How does a binder grip a surface where acidic side chains lie among exposed tryptophans and a few basic residues? Charged groups give up water reluctantly, while aromatic rings tend to be better off covered, so the two make different demands. This is the problem posed by a site on a DUF5071 domain-containing protein from Pseudomonadota, approached here with an 82-residue minibinder. All structures are computer models, and every effect on binding is predicted from them rather than measured.

Target sequence: MRSDLAALLPKDKMDTERAKAIIALNHAEVEPLLPALLEWMQDINWPVAQVLQPFLARVGRPLAPHVRNVLETDDDVWKGWVLRHIVAESPELQAMLGGDIERLANHPTPGERAEELDILAKELLA

Starting binder: MSAAERERERERALRRLRRSIPRKLAWMAERGFLKAGPIEAYVAEEIREQIADLEVDLEEFVRVASRAARELGLERIFRGLR

Computed backbone of the complex, before any changes:
């Protein structure tokens, strides 16, 4: 990521002003930032996450490879926040991530099951 | 909401916090978001942000979170917090 783009990222979980500035950028400027913005979704209760969540839920297709990367981690709580607050509100992401959602529904890891991601995935497929 | 439903929701929130706090603190420390201070204060802050009205045993949470952080190889981060 270019250093001038990295400077736009929030400086801590309370830096809602940078978060607001980012979501006002045009699509070309935002796309390189998307993976870093998803890291702020590690806790939906963080003020920065609250500002970013409605925007990320509207991004659609450009977010799909980055959501897939989150689903491939072992951070099952992060997966849960992303599924519940981004994917569940985005029909486009649900369509693009159908295979990943089916895997969660049918073959969850023990940690994914502990976070009830299989139940959530089944609800998304219904 | 019934008392049984509130208790199940409380249990899910506590489980989520135990699993996530070490990772969140590690991520924040790596980026310089944490100031000098005791890890107990950061753990308490994260709990309060999610479970404001929940009675919790903070000492138990700190012990569990610290053990999990060690298992994830995060001892250096703990030396940086006072």

Each step alters the template, meaning the best design so far, and is kept only if it improves on it. Substituted positions always belong to the binder.

## Step 1: positions 27, 33 and 49

Q: What follows from W to F at position 27, F to M at position 33 and E to F at position 49?

A: Computed binding goes up sharply, and this design becomes the template. In helix 1, binder F27 keeps the tryptophan's packing on target E39, W40, Q42 and W46, without its hydrogen bond to E39. Binder M33, in a loop, still covers target K11, D12 and W40. In helix 2, position 49 trades a salt bridge with target K13 for packing across K13, M14, N45, W46 and P47, plus a backbone hydrogen bond to N45. That broader cover plausibly helps, but this step cannot apportion credit.

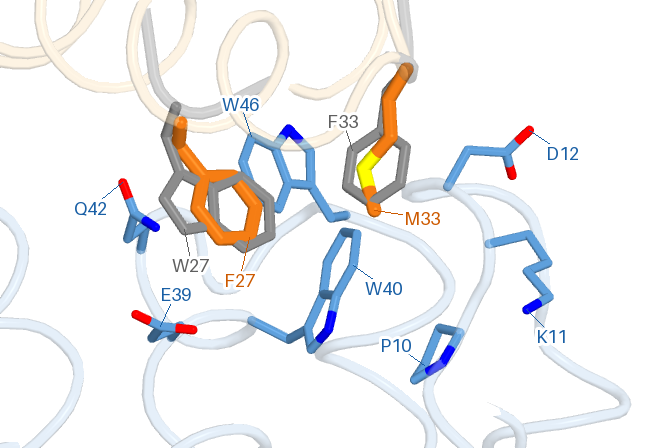
W to F at position 27 and F to M at position 33 near target K11, E39, W40 and W46, with old side chains gray, new ones orange and target residues blue. Throughout, dashed lines are the polar contacts of just the one model drawn; the discussion ignores those that don't recur across predictions.

## Step 2: position 35

Q: What does K to R at position 35, in a loop, do?

A: It brings a large predicted loss. Neither side chain holds a steady contact with the target, and the charge is unchanged, so the contacts leave this result unexplained.

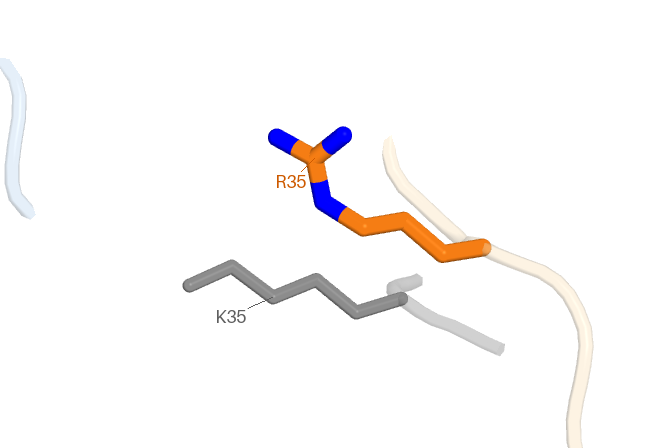
K to R at position 35, with no target residue near enough to draw.

## Step 3: position 28

Q: How does M to E at position 28, in helix 1, fare?

A: It is computed to be strongly unfavorable. The methionine packs on target K13 and W46, whereas the glutamate only forms a salt bridge with K13. Binder R12 and R15 also lose their links to target A114, E115 and E116. An ion pair seems a poor replacement for nonpolar cover here.

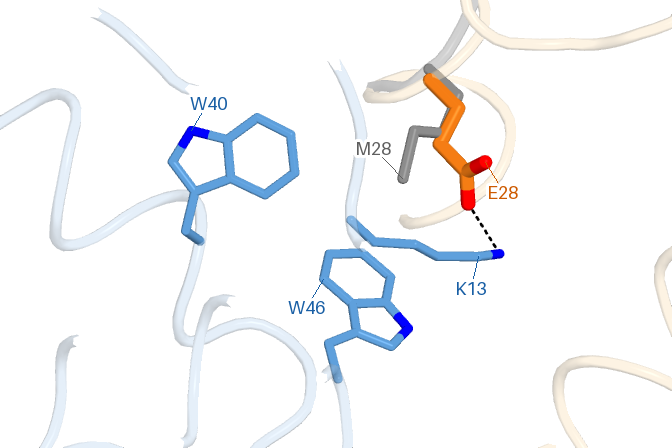
M to E at position 28 beside target K13, W40 and W46.

## Step 4: position 19

Q: And Y in place of R at position 19, also in helix 1?

A: Computed binding goes down steeply. The arginine forms salt bridges with target D76 and E115; the tyrosine hydrogen-bonds to E115 and packs on target V77. Binder R16 picks up a bridge to E115 but leaves target W81, and other contacts slip too. A neutral ring probably cannot satisfy this acidic cluster.

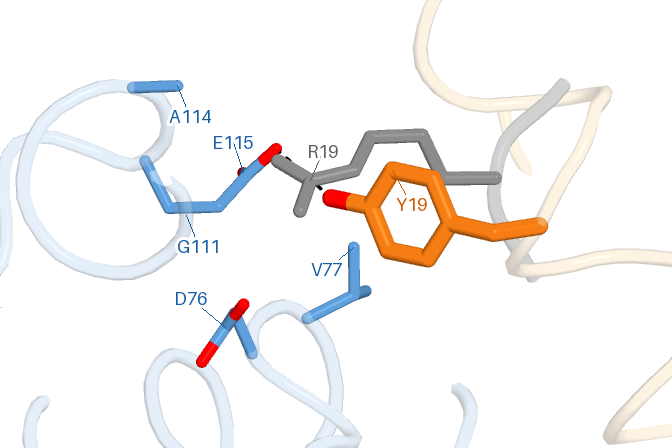
R to Y at position 19 among target D76, V77 and E115.

## Step 5: position 46

Q: What happens with E to R at position 46, in helix 2?

A: This is predicted to be very damaging. The glutamate pairs with target K13 and hydrogen-bonds to target W46, despite lying near the like-charged target D43. The variant has no dependable modelled placement, so its contacts are unknown, but repulsion from K13 is a reasonable guess.

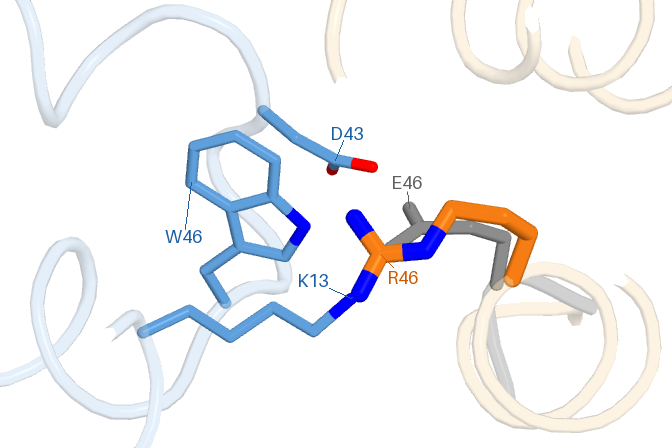
E to R at position 46, laid onto the template's pose near target K13, D43 and W46.

## Step 6: position 50

Q: What is the effect of Q to S at position 50, in a loop?

A: A large loss is predicted. Both side chains hydrogen-bond to target D43, so the local contact does not account for it. Farther off, binder R12 and R15 lose salt bridges to target E116 and E115, while binder R16 gains one to E115 and leaves target W81. The shorter serine may subtly change how the binder sits.

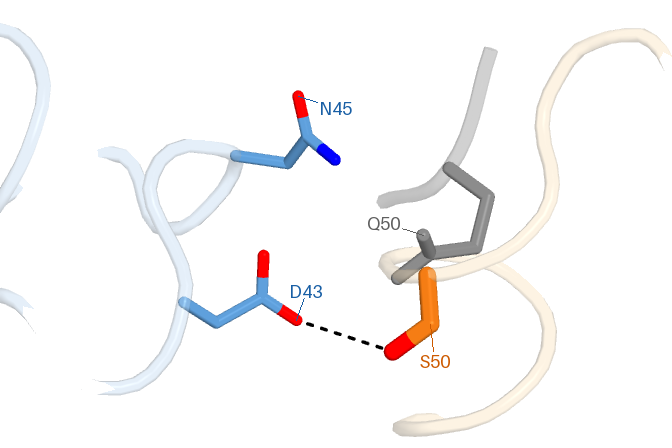
Q to S at position 50 beside target D43 and N45.

## Step 7: position 31

Q: Where does R to I at position 31, in helix 1, lead?

A: To a steep fall in computed binding. The arginine forms a salt bridge with target E39, and the variant cannot be placed with confidence. Isoleucine, short and nonpolar, presumably leaves that carboxylate without a partner.

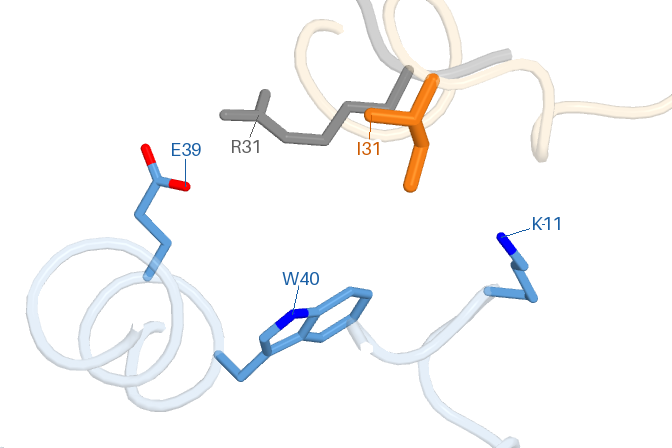
R to I at position 31, laid onto the template's pose near target K11, E39 and W40.

## Step 8: positions 27, 46 and 49

Q: How do F to H at position 27, E to D at position 46 and F to L at position 49 fare together?

A: They are computed to be highly unfavorable, and no reliable arrangement emerges. All the original side chains touch target W46. Histidine is more polar, aspartate shorter and leucine smaller than what each replaces, so any of them could be responsible.

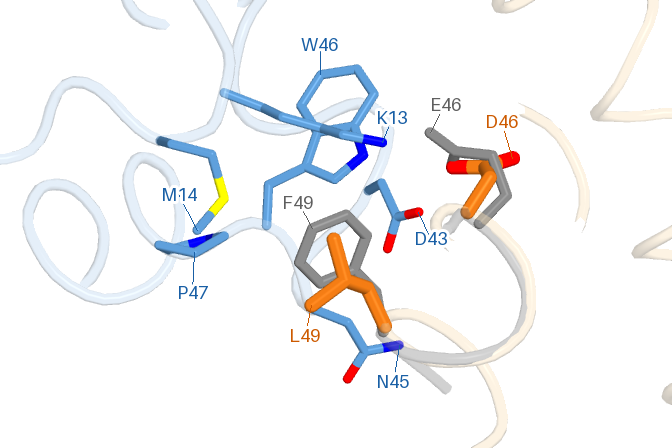
F to L at position 49 and E to D at position 46 near target K13, M14, D43 and W46.

## Step 9: positions 12, 24 and 49

Q: What about R to Y at position 12, K to Y at position 24 and F to Y at position 49?

A: Computed binding drops far, and the binder shifts on the target. In helix 1, position 12 loses its salt bridge to target E116, and position 24 gives up its bridge to target D43, packing instead on target K13 and W46 and hydrogen-bonding to the K13 backbone. Binder Y49 retains only target M14. Lost charge pairs and reduced packing may both contribute.

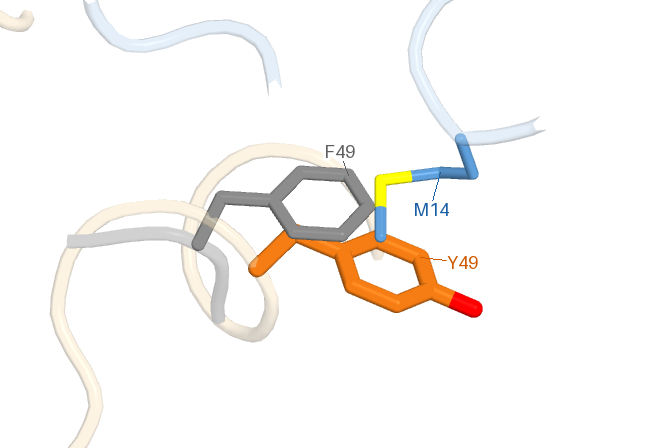
F to Y at position 49 near target M14, with the old binder laid onto the new pose.

## Step 10: positions 15, 42 and 50

Q: What comes of R to F at position 15, Y to F at position 42 and Q to L at position 50?

A: A large predicted loss, with the variant's position left uncertain. In the template, binder R15 in helix 1 engages target E115 and the backbone of target A114, binder Y42 in helix 2 grazes target K13, and binder Q50 bonds to target D43. Every substitution removes a polar group, and their effects cannot be separated.

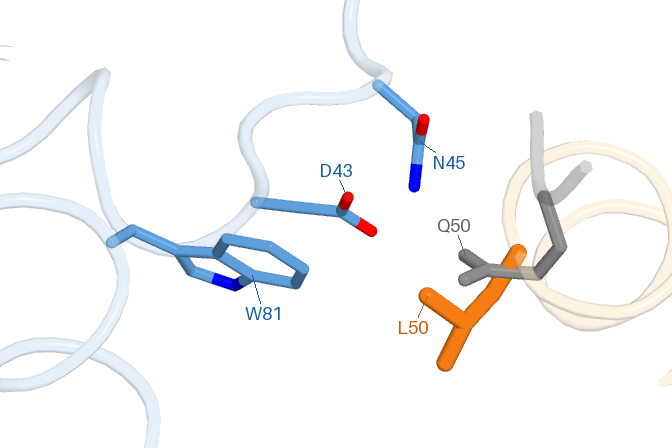
Q to L at position 50 near target D43, N45 and W81.

## Step 11: positions 27, 49 and 53

Q: How does the template respond to F to W at position 27, F to L at position 49 and D to L at position 53?

A: The combination is predicted to be very damaging. Binder W27 packs on the same residues as the phenylalanine, and binder L53, in a loop, makes a new contact with target N45. Binder L49, however, reaches only target K13. That shrunken footprint is a likely cause, though it is not tested alone.

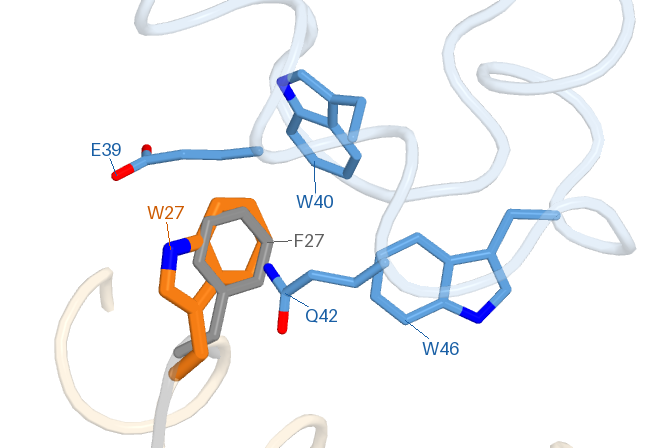
F to W at position 27 against target E39, W40, Q42 and W46.

## Step 12: position 28

Q: What does M to R at position 28 do?

A: Computed binding goes down sharply, and the models offer no trustworthy complex. Arginine would bring positive charge close to target K13. Since glutamate also does badly, this spot beside target W46 seems to prefer an uncharged side chain.

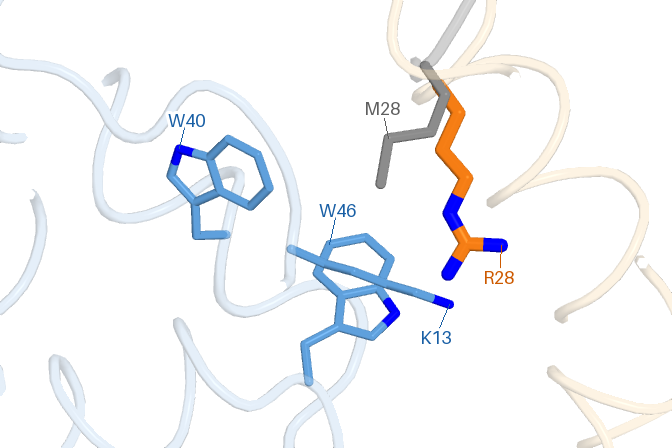
M to R at position 28 beside target K13, W40 and W46.

## Step 13: position 12

Q: What is the result of R to E at position 12?

A: It is computed to be strongly unfavorable. The salt bridge with target E116 disappears, and the glutamate finds no lasting partner. Binder R15 also loses its bond to the backbone of target A114, and binder R23 its packing on target D74. A negative charge probably pushes this end of helix 1 away from the acidic patch.

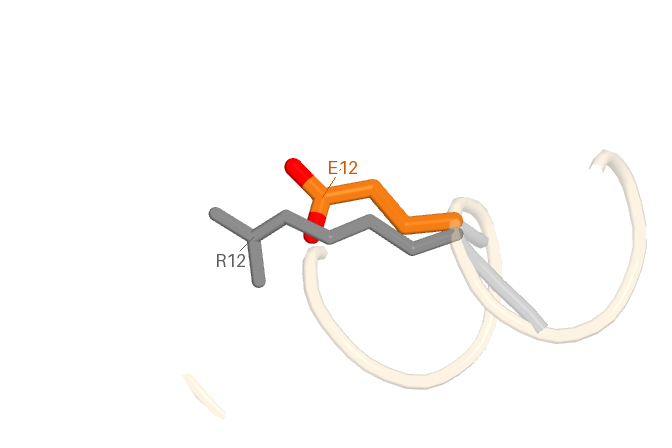
R to E at position 12, with the old binder laid onto the new pose and no target residue close enough to draw.

## Step 14: position 46

Q: How does E to K at position 46 compare with the template?

A: The predicted loss is large, and the binding arrangement is unresolved. Like arginine, lysine can neither pair with target K13 nor accept a hydrogen bond from target W46. Those roles apparently outweigh any attraction to target D43.

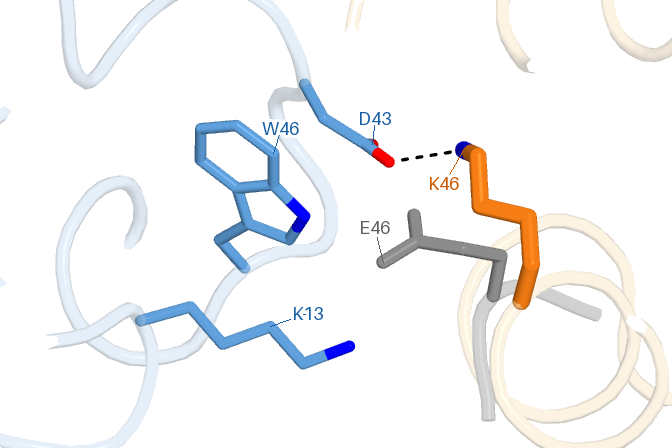
E to K at position 46 near target K13, D43 and W46.

## Step 15: positions 19, 45 and 46

Q: What follows from R to I at position 19, E to Q at position 45 and E to L at position 46?

A: Computed binding falls a long way, with no credible placement. The substitutions remove the charges that pair position 19 with target D76 and E115, and positions 45 and 46 in helix 2 with target K13. Those lost pairings may explain the result, but no single one can be blamed.

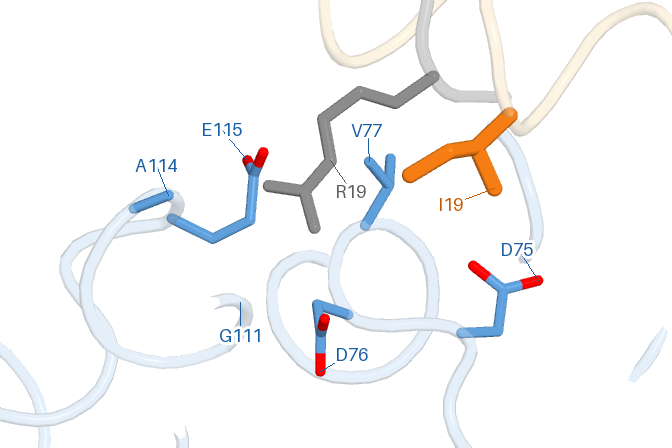
R to I at position 19, laid onto the template's pose near target D76, V77 and E115.

## Step 16: position 49

Q: What happens with F to E at position 49, the starting residue?

A: It is predicted to be severely damaging, and the variant cannot be docked reliably. Glutamate lacks the flat, nonpolar face that phenylalanine lays over target M14, W46 and P47. This lone reversal suggests that binder F49 supplies much of the predicted gain in step 1.

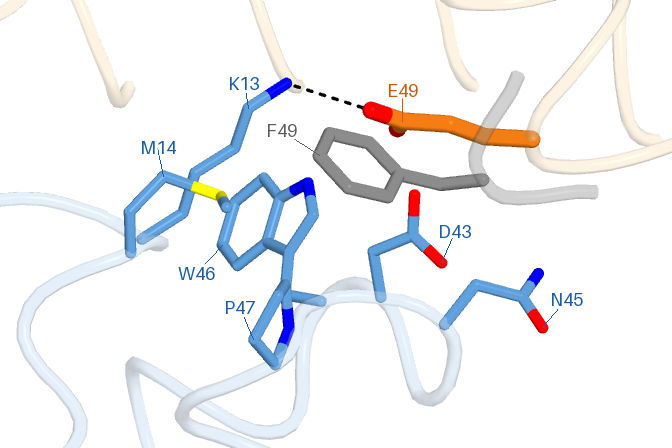
F to E at position 49 near target K13, M14, W46 and P47.

## Step 17: position 27

Q: And F to S at position 27?

A: A large predicted loss results, with no well-defined complex. Serine is presumably too small and polar to cover target W40 and W46, as both phenylalanine and tryptophan do.

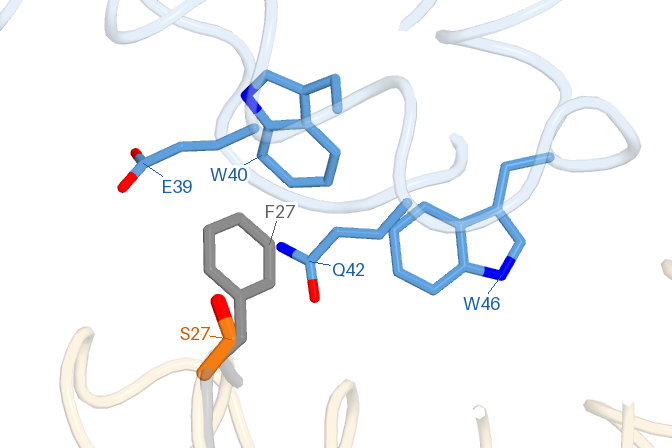
F to S at position 27, laid onto the template's pose near target E39, W40, Q42 and W46.

## Step 18: position 51

Q: What does I to P at position 51, in a loop, do?

A: It is predicted to be advantageous, and this design becomes the template. The isoleucine has no steady target contact, and the proline only brushes target N45. Binder R16 moves near the like-charged target R84, and binder E45 stops packing on target K13, so the contacts do not explain the gain. Proline may stiffen the loop next to binder F49 and Q50.

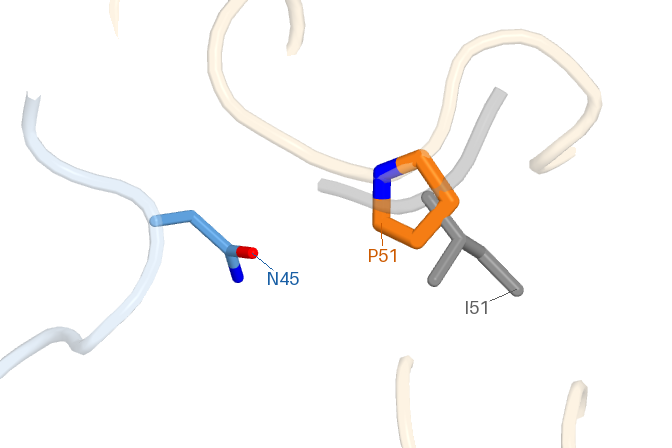
I to P at position 51 beside target N45.

## What this target wants

The best design carries W to F at position 27, F to M at position 33, E to F at position 49 and I to P at position 51. Its modelled interface is confident, and its computed binding is far above that of the start.

Best binder: MSAAERERERERALRRLRRSIPRKLAFMAERGMLKAGPIEAYVAEEIRFQPADLEVDLEEFVRVASRAARELGLERIFRGLR

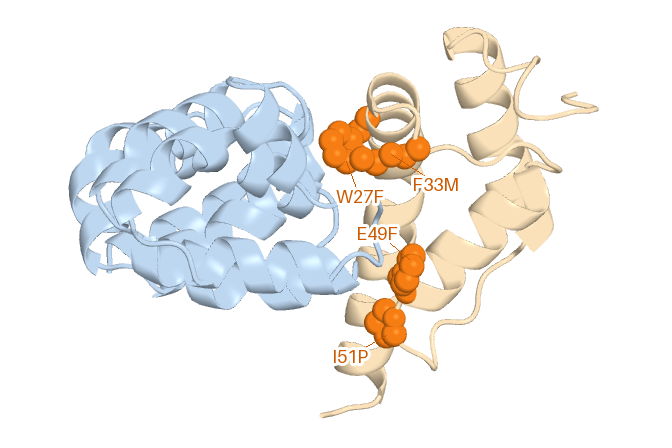
The whole final complex, with the target pale blue, the binder pale orange and side chains that differ from the start as orange spheres.

The predictions favor a nonpolar center around target W40, W46 and P47, covered by phenylalanines at binder positions 27 and 49 and bordered by methionine at 28. Methionine at 33 fits too, though it is never tested alone.

Around that center, they favor matched charges: binder R12 toward target E116, R19 toward target D76 and E115, R31 toward target E39, and E46 toward target K13. Binder R15, R23, K24 and E45 add modelled salt bridges whose individual worth is untested. In the loops, the preferred binder residues are Q50 and P51, along with K35 for reasons that remain unclear.

The predictions argue against charge at positions 28 and 49, a small polar residue at 27, a basic one at 46, and giving up the arginines that face the target's acidic side chains.